User: What surface does this minibinder cover on its target, a Cyanovirin-N domain-containing protein from Penicillium?

Target: MPRDKYSSLEHGKMGFHKSSMGIRLKDQHILTAYCKRPSGEAVYSELDLNNFLGTRKGDFAWGNRDFMKQARNIDFKLEGPENEPVLHADLDDGEGHMKQRQVNLGSCIMNEDGNLSFMQCF

Starting binder: MSESERRRLERRLRRLRREFSGLSRLLEELQEEAEKAENPKQYIKEMIEVAEVMSKIKEKIQEIEEEL

Folding the sequences together gives this model.
Amino acid sequence: MPRDKYSSLEHGKMGFHKSSMGIRLKDQHILTAYCKRPSGEAVYSELDLNNFLGTRKGDFAWGNRDFMKQARNIDFKLEGPENEPVLHADLDDGEGHMKQRQVNLGSCIMNEDGNLSFMQCF
Amino acid sequence: MSESERRRLERRLRRLRREFSGLSRLLEELQEEAEKAENPKQYIKEMIEVAEVMSKIKEKIQEIEEEL
């Protein structure tokens, strides 16, 4: 099915956090959660962010790798009225300057039948 | 029931018990966070959701135990 204008607007609303519990960041790079299946069960799931999140020009970049190599002060929180799963870090811009950045993990990570998975959201 | 069917049910039972135990620990953590929080409403809401899932898992555990 070709994309329409409404499918891109709904993408961020369907992130993993809407159907997951106990959302945590383990060892600064492993997203963990109990993800609900449609059957009503919950499955413990882990997803290593270094496999699909990196940096580019001092900012987070989905589809890249190893974001931790350029990151300091990594922190994870559920934020805002929608309890969005936001990753915070200071990122090296390649010139030795660290800049505060953040990325909403719910924008590209889905709960697929109890499994955290990266979905190319752009 | 066949021996392979029994082994499949036993593996599923072990998984369900493990997930139930993990959710029980999560519930305890949420309770501790709620006791410390200035506004515990968010934590209590999640505790209710966790308890509902635990109840569903417990029902499935009981169904499998009756088959074995």

Model: Its two helices lie across a patch of strands and loops. Target M21, Y34 and A42 offer nonpolar surface beside the backbone of G22, with charged R24, K36 and E41 around them. All structures and binding effects here are computed, not measured. Each trial is compared with the parent sequence, the best design up to that point.

User: Would G22R hurt how the binder sticks to the target?

Model: Yes, it's predicted to hurt badly. This helix 1 glycine only grazes target Y34. Arginine packs against target Y34 and Y44, but binder R12 loses its salt bridge, and binder L26 and E49 stop packing against target M21. The added bulk probably shifts the binder.

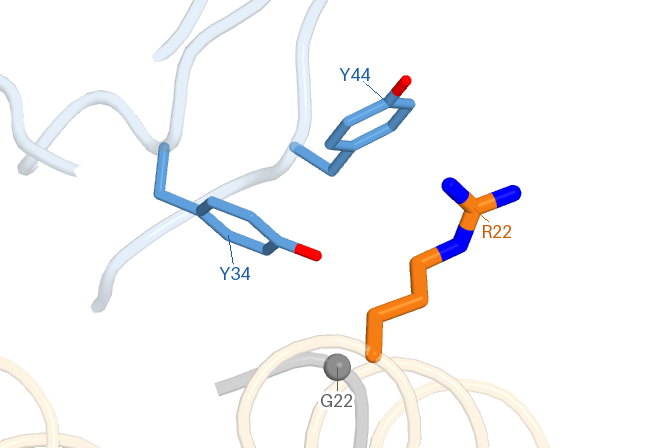
Binder G22R near target Y34 and Y44, with the old side chain gray, the new one orange and target residues blue. Each close-up shows one of several predicted models, with close polar atoms joined by dashes; only those that persist from model to model count as bonds in the text.

User: Does E19H bind more tightly than the parent sequence?

Model: No, predicted binding is weaker. Both side chains rest on target V43 from helix 1, while binder V53 loses contact with target K36. The local contacts don't explain the drop.

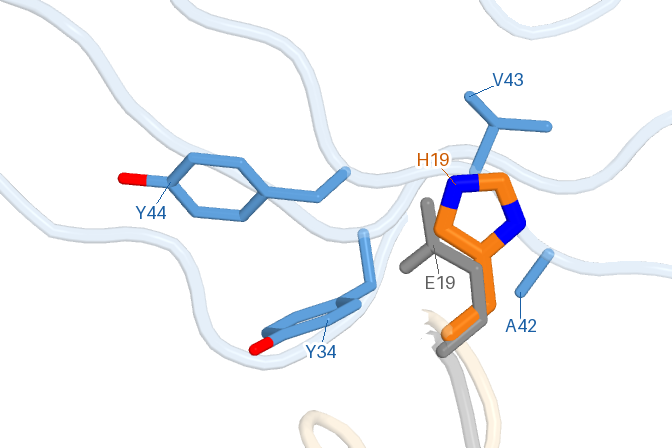
Binder E19H with target Y34, A42, V43 and Y44.

User: Would you keep L23V/E46Q or drop it?

Model: Drop it; modelled binding suffers greatly. In helix 1, L23 packs against target Y34 and A42; in helix 2, E46 hydrogen-bonds to the backbone of target G22. The variant has no reliable placement, and either substitution could be responsible.

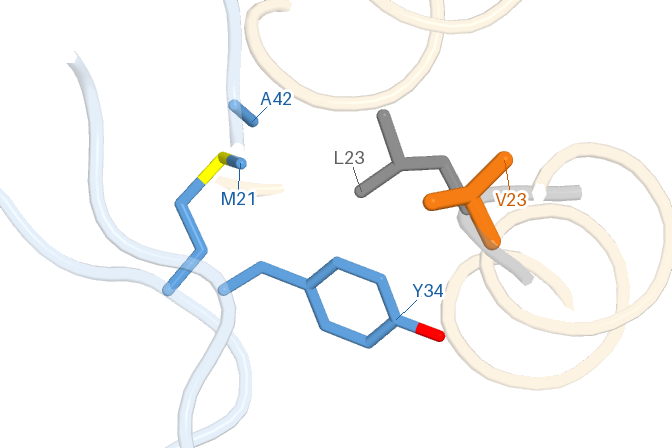
Binder L23V with target M21, Y34 and A42.

User: I'm considering ordering E29D/E46K. Does it bind better or worse?

Model: Far worse, by prediction. It shortens helix 1's E29, which pairs with target R24, and replaces E46's hydrogen-bond acceptor with a positive donor. No dependable bound arrangement emerges, and the two effects can't be separated.

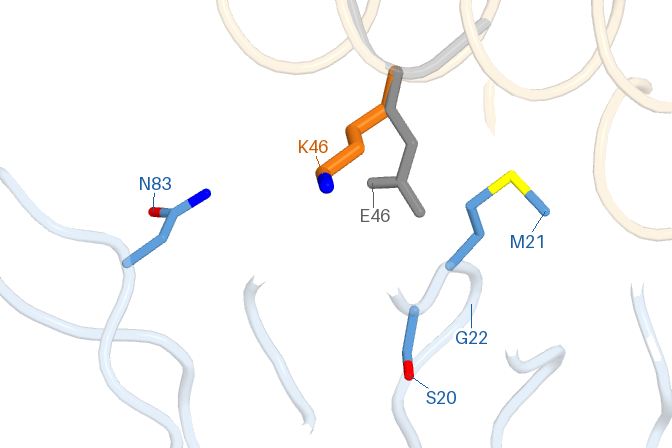
Binder E46K, overlaid on the parent's pose, with target S20, M21, G22 and N83.

User: Would E29R hurt binding?

Model: Yes, a large loss is predicted. The salt bridge with target R24 gives way to neighboring positive charges, which probably repel. Binder V53 also loses its contact with target K36.

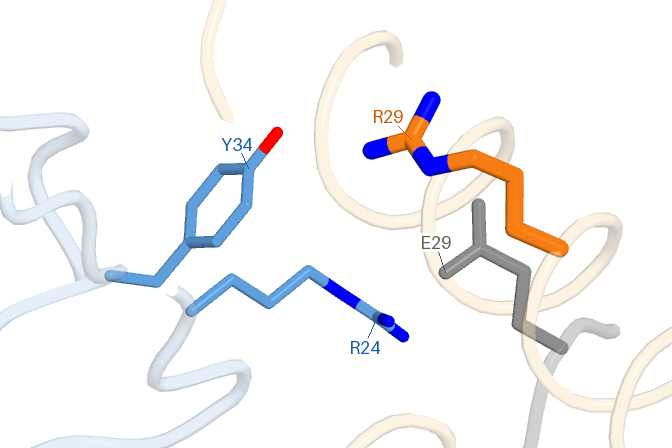
Binder E29R with target R24 and Y34.

User: Does E33L bind more tightly than the parent sequence?

Model: No, computed binding is essentially unchanged. E33, in helix 1, also pairs with target R24, whereas leucine makes no lasting contact. That salt bridge appears dispensable.

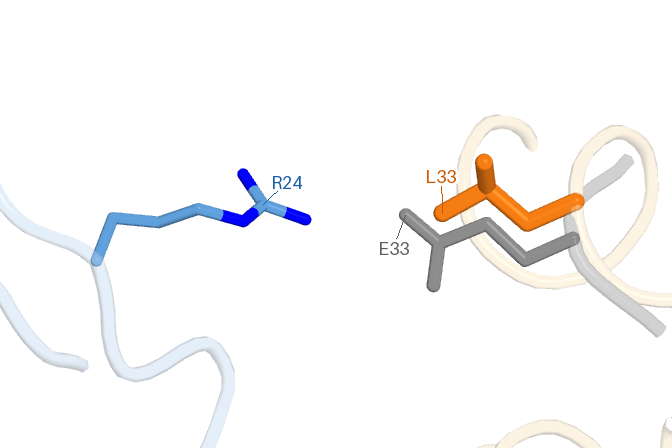
Binder E33L with target R24.

User: Keep or drop E46L/V53F?

Model: Drop it; predicted binding falls sharply. Leucine cannot make E46's hydrogen bond, and phenylalanine may crowd the spot where helix 2's V53 meets target M21 and K36. The binder's placement becomes uncertain, and neither substitution is isolated here.

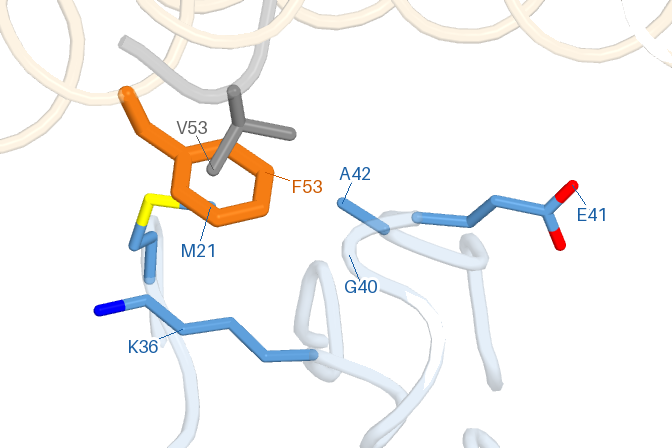
Binder V53F with target M21, K36, G40, E41 and A42.

User: If I order Q42F/E49D, should I expect better or worse binding?

Model: Better; predicted binding improves, and this becomes the parent sequence. In helix 2, Q42 only brushes target N83, while phenylalanine packs against both L78 and N83. Aspartate keeps E49's contact with target M21 and salt bridge with K36. The ring's added packing is a plausible cause, though the shorter acid may contribute.

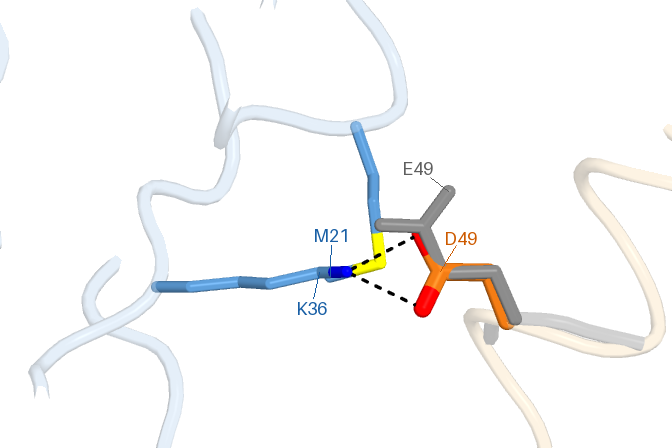
Binder E49D with target M21 and K36.

User: Would L16P/D49I hurt?

Model: Yes, it's predicted to hurt. Proline gives up L16's contact with target E41 and may distort helix 1, where R12 also loses its bridge to that glutamate. Isoleucine still touches target M21 but cannot pair with K36. Either substitution could matter.

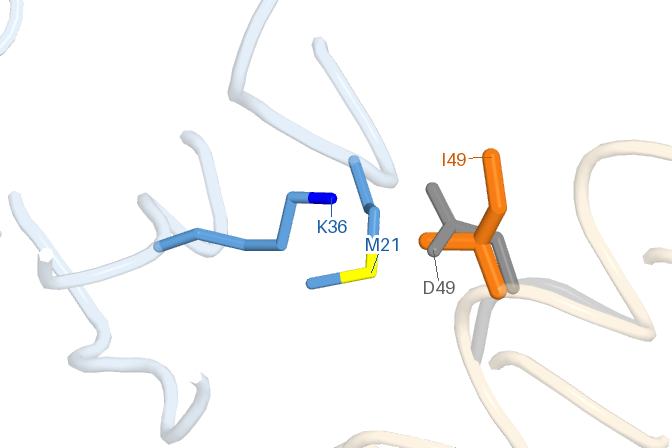
Binder D49I with target M21 and K36.

User: Does K60M bind more tightly than the parent sequence?

Model: Yes, tighter binding is predicted, so it carries forward. This helix 2 lysine hardly reaches target E41, whereas methionine lies against S39 and G40. A flexible, uncharged chain seems to suit that surface. Elsewhere, binder L23 gains contact with target A42, binder E19 approaches the like-charged target E41, and binder R12 loses its salt bridge.

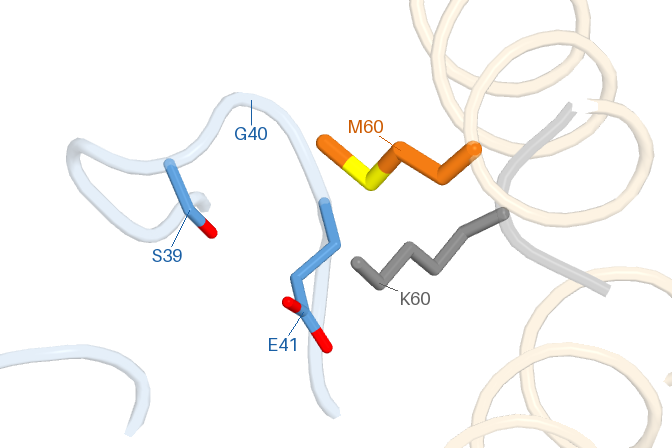
Binder K60M with target S39, G40 and E41.

User: Would you keep R15E/K56N?

Model: Keep it; modelled binding improves, making this the parent sequence. In helix 1, R15 pairs with target E41 but sits near positive R37; glutamate trades both for an unfavorable approach to E41. Binder R12 takes up the E41 bridge and the proximity to R37. In helix 2, N56 preserves the packing against target G40 and adds a hydrogen bond to its backbone. That bond may help, but neither substitution is tested alone.

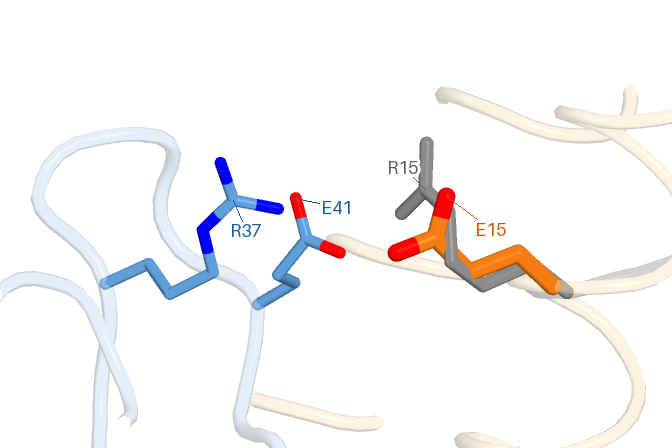
Binder R15E with target R37 and E41.

User: Before I order E46A, is it better or worse than the parent sequence?

Model: Much worse; expected binding drops steeply. Alanine cannot hydrogen-bond through its side chain to target G22, and the binder finds no convincing position. This single substitution suggests that E46 is an anchor.

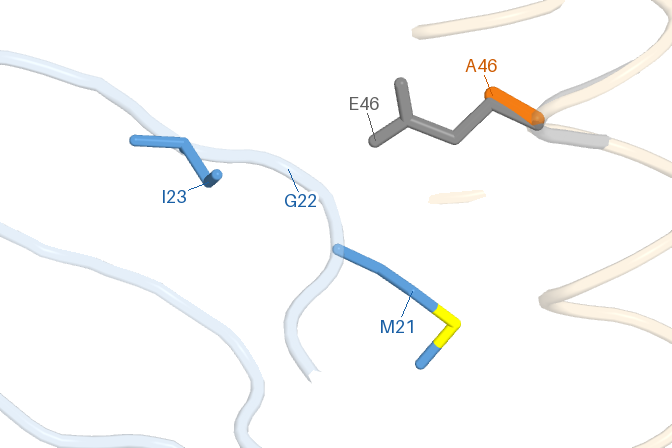
Binder E46A, overlaid on the parent's pose, with target M21, G22 and I23.

User: Would R12N/E33G weaken the binder's hold?

Model: Yes, severely, according to the prediction. Asparagine loses R12's bridge to target E41, and binder M60 slips off target G40 and E41. Binder position 33 has no stable contact before or after, though glycine could destabilize the helix. The cause may lie with either substitution.

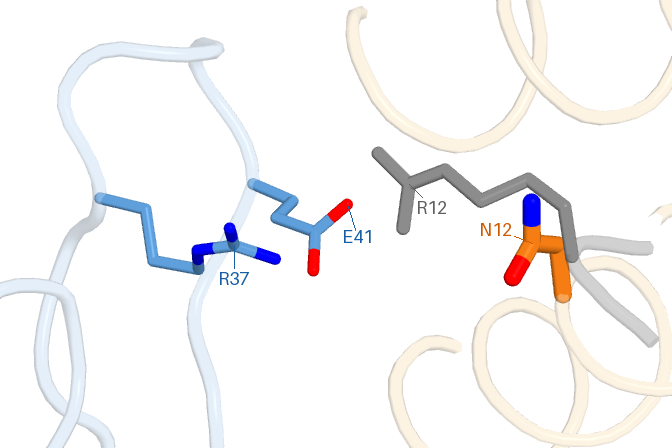
Binder R12N with target R37 and E41.

User: Does E33D bind more tightly?

Model: No, predicted binding stays about the same. Aspartate forms a salt bridge with target R24 that E33 lacks in this parent sequence. As with E33L, that pairing seems to count for little.

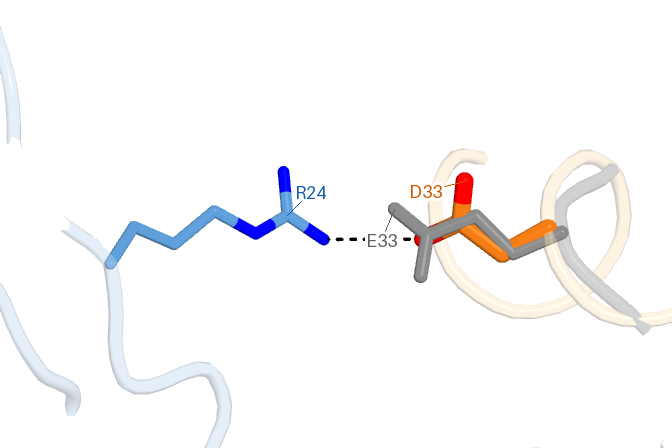
Binder E33D with target R24.

User: Would you keep E46L or drop it?

Model: Drop it; computed binding suffers heavily. The hydrogen bond to target G22 disappears, and leucine merely skims target A42. Binder F42 and N56 also lose their packing against target N83 and G40, respectively, suggesting that E46 helps position the whole helix.

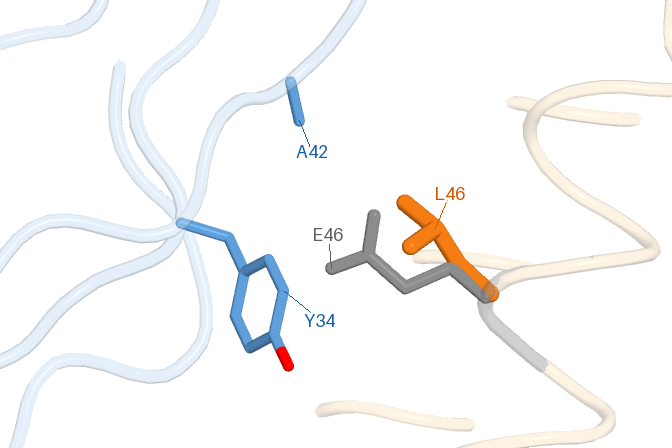
Binder E46L, with the parent overlaid on the new pose, near target Y34 and A42.

User: I'm weighing an order for L26Y. Better or worse?

Model: Neither; it's predicted to be about the same. L26, in helix 1, contacts target M21, G22 and Y34. Tyrosine exchanges M21 for R24 and hydrogen-bonds to the backbone of target G22. The gains and loss may cancel, and leucine stays.

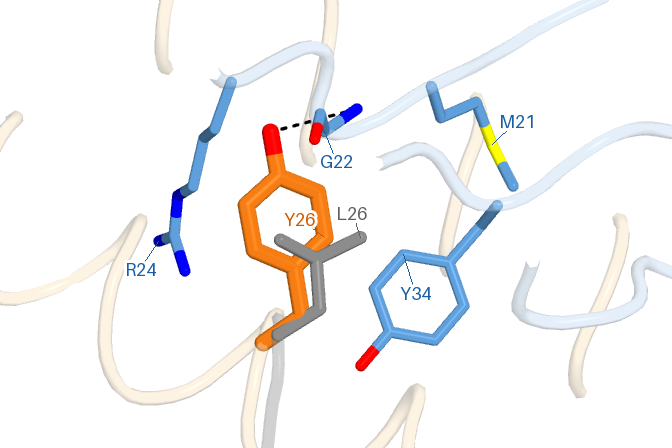
Binder L26Y with target M21, G22, R24 and Y34.

User: Would L23G hurt?

Model: Yes, it's expected to hurt greatly. Glycine removes the side chain resting on target Y34, and the binder can no longer be placed with confidence. Both lost nonpolar packing and a floppier helix could contribute.

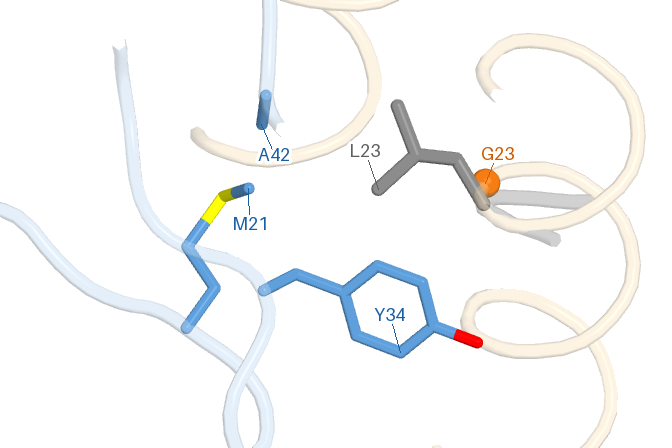
Binder L23G, overlaid on the parent's pose, with target M21, Y34 and A42.

User: Does F42Q/D49K bind more tightly than the parent sequence?

Model: No, predicted binding is far weaker. It removes the ring lying against target L78 and N83 and turns target K36's acidic partner positive. Repulsion is plausible, but the bound structure is unreliable and the effects aren't separated.

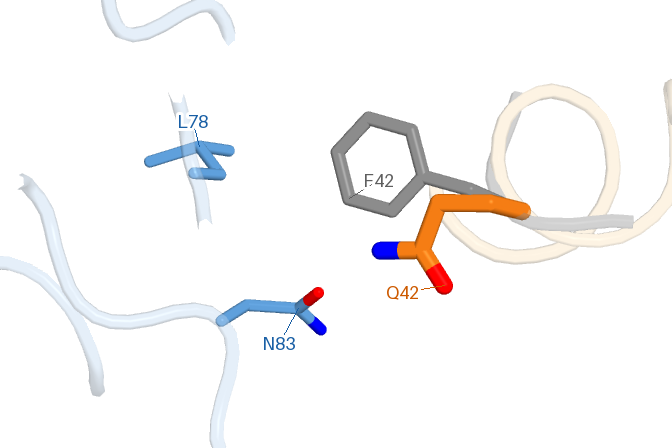
Binder F42Q, overlaid on the parent's pose, with target L78 and N83.

User: Keep or drop E29M?

Model: Either way; modelled binding doesn't shift, and the parent sequence stays. E29 now has only marginal contact with target R24, and methionine packs against it. Together with E29R, this suggests that avoiding positive charge here matters more than having an acid.

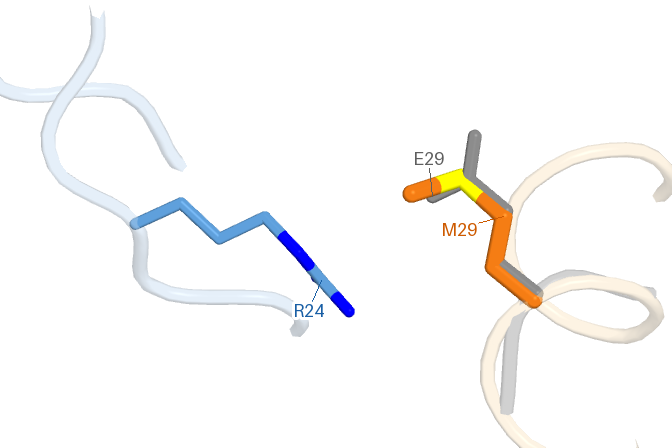
Binder E29M with target R24.

User: Which design is best overall?

Model: The one carrying R15E/Q42F/E49D/K56N/K60M. It is predicted to bind far better than the start, with a confidently modelled interface.

Final binder: MSESERRRLERRLRELRREFSGLSRLLEELQEEAEKAENPKFYIKEMIDVAEVMSNIKEMIQEIEEEL

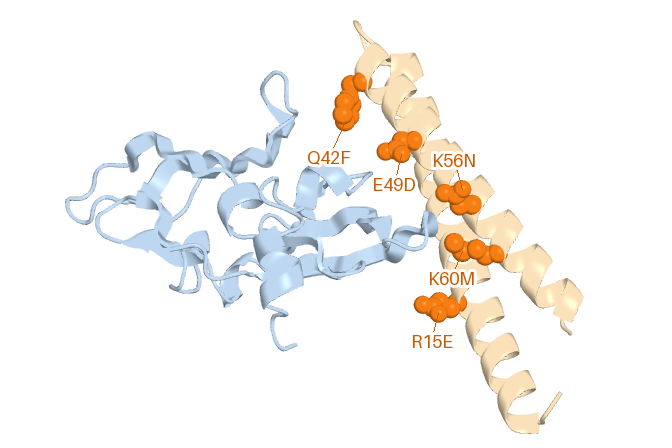
The final complex, with the target pale blue, the binder pale orange and side chains that differ from the start as orange spheres.

User: What does this target want from a binder?

Model: The predictions favor glutamate at binder position 46 to accept a hydrogen bond from the backbone of target G22, and leucine at 23 against target Y34. Beside that leucine, glycine at 22 fares far better than bulky arginine. Nonpolar binder residues L26, V50 and V53 cover target M21, while an acid at 49 pairs with target K36.

Around that center, they favor methionine at binder position 60 against target S39 and G40, and glutamate over histidine at 19. The best design also puts binder F42 against target L78 and N83, N56 at the backbone of target G40, and R12 opposite target E41. Support for these three, like that for binder E15 and D49, comes only from paired substitutions.

Binder position 33 is permissive, 26 tolerates tyrosine and 29 tolerates methionine. The predictions argue against replacing binder E46, stripping the side chain from L23, or facing target R24, and possibly K36, with positive charge. Introducing proline or glycine into the helices also looks risky.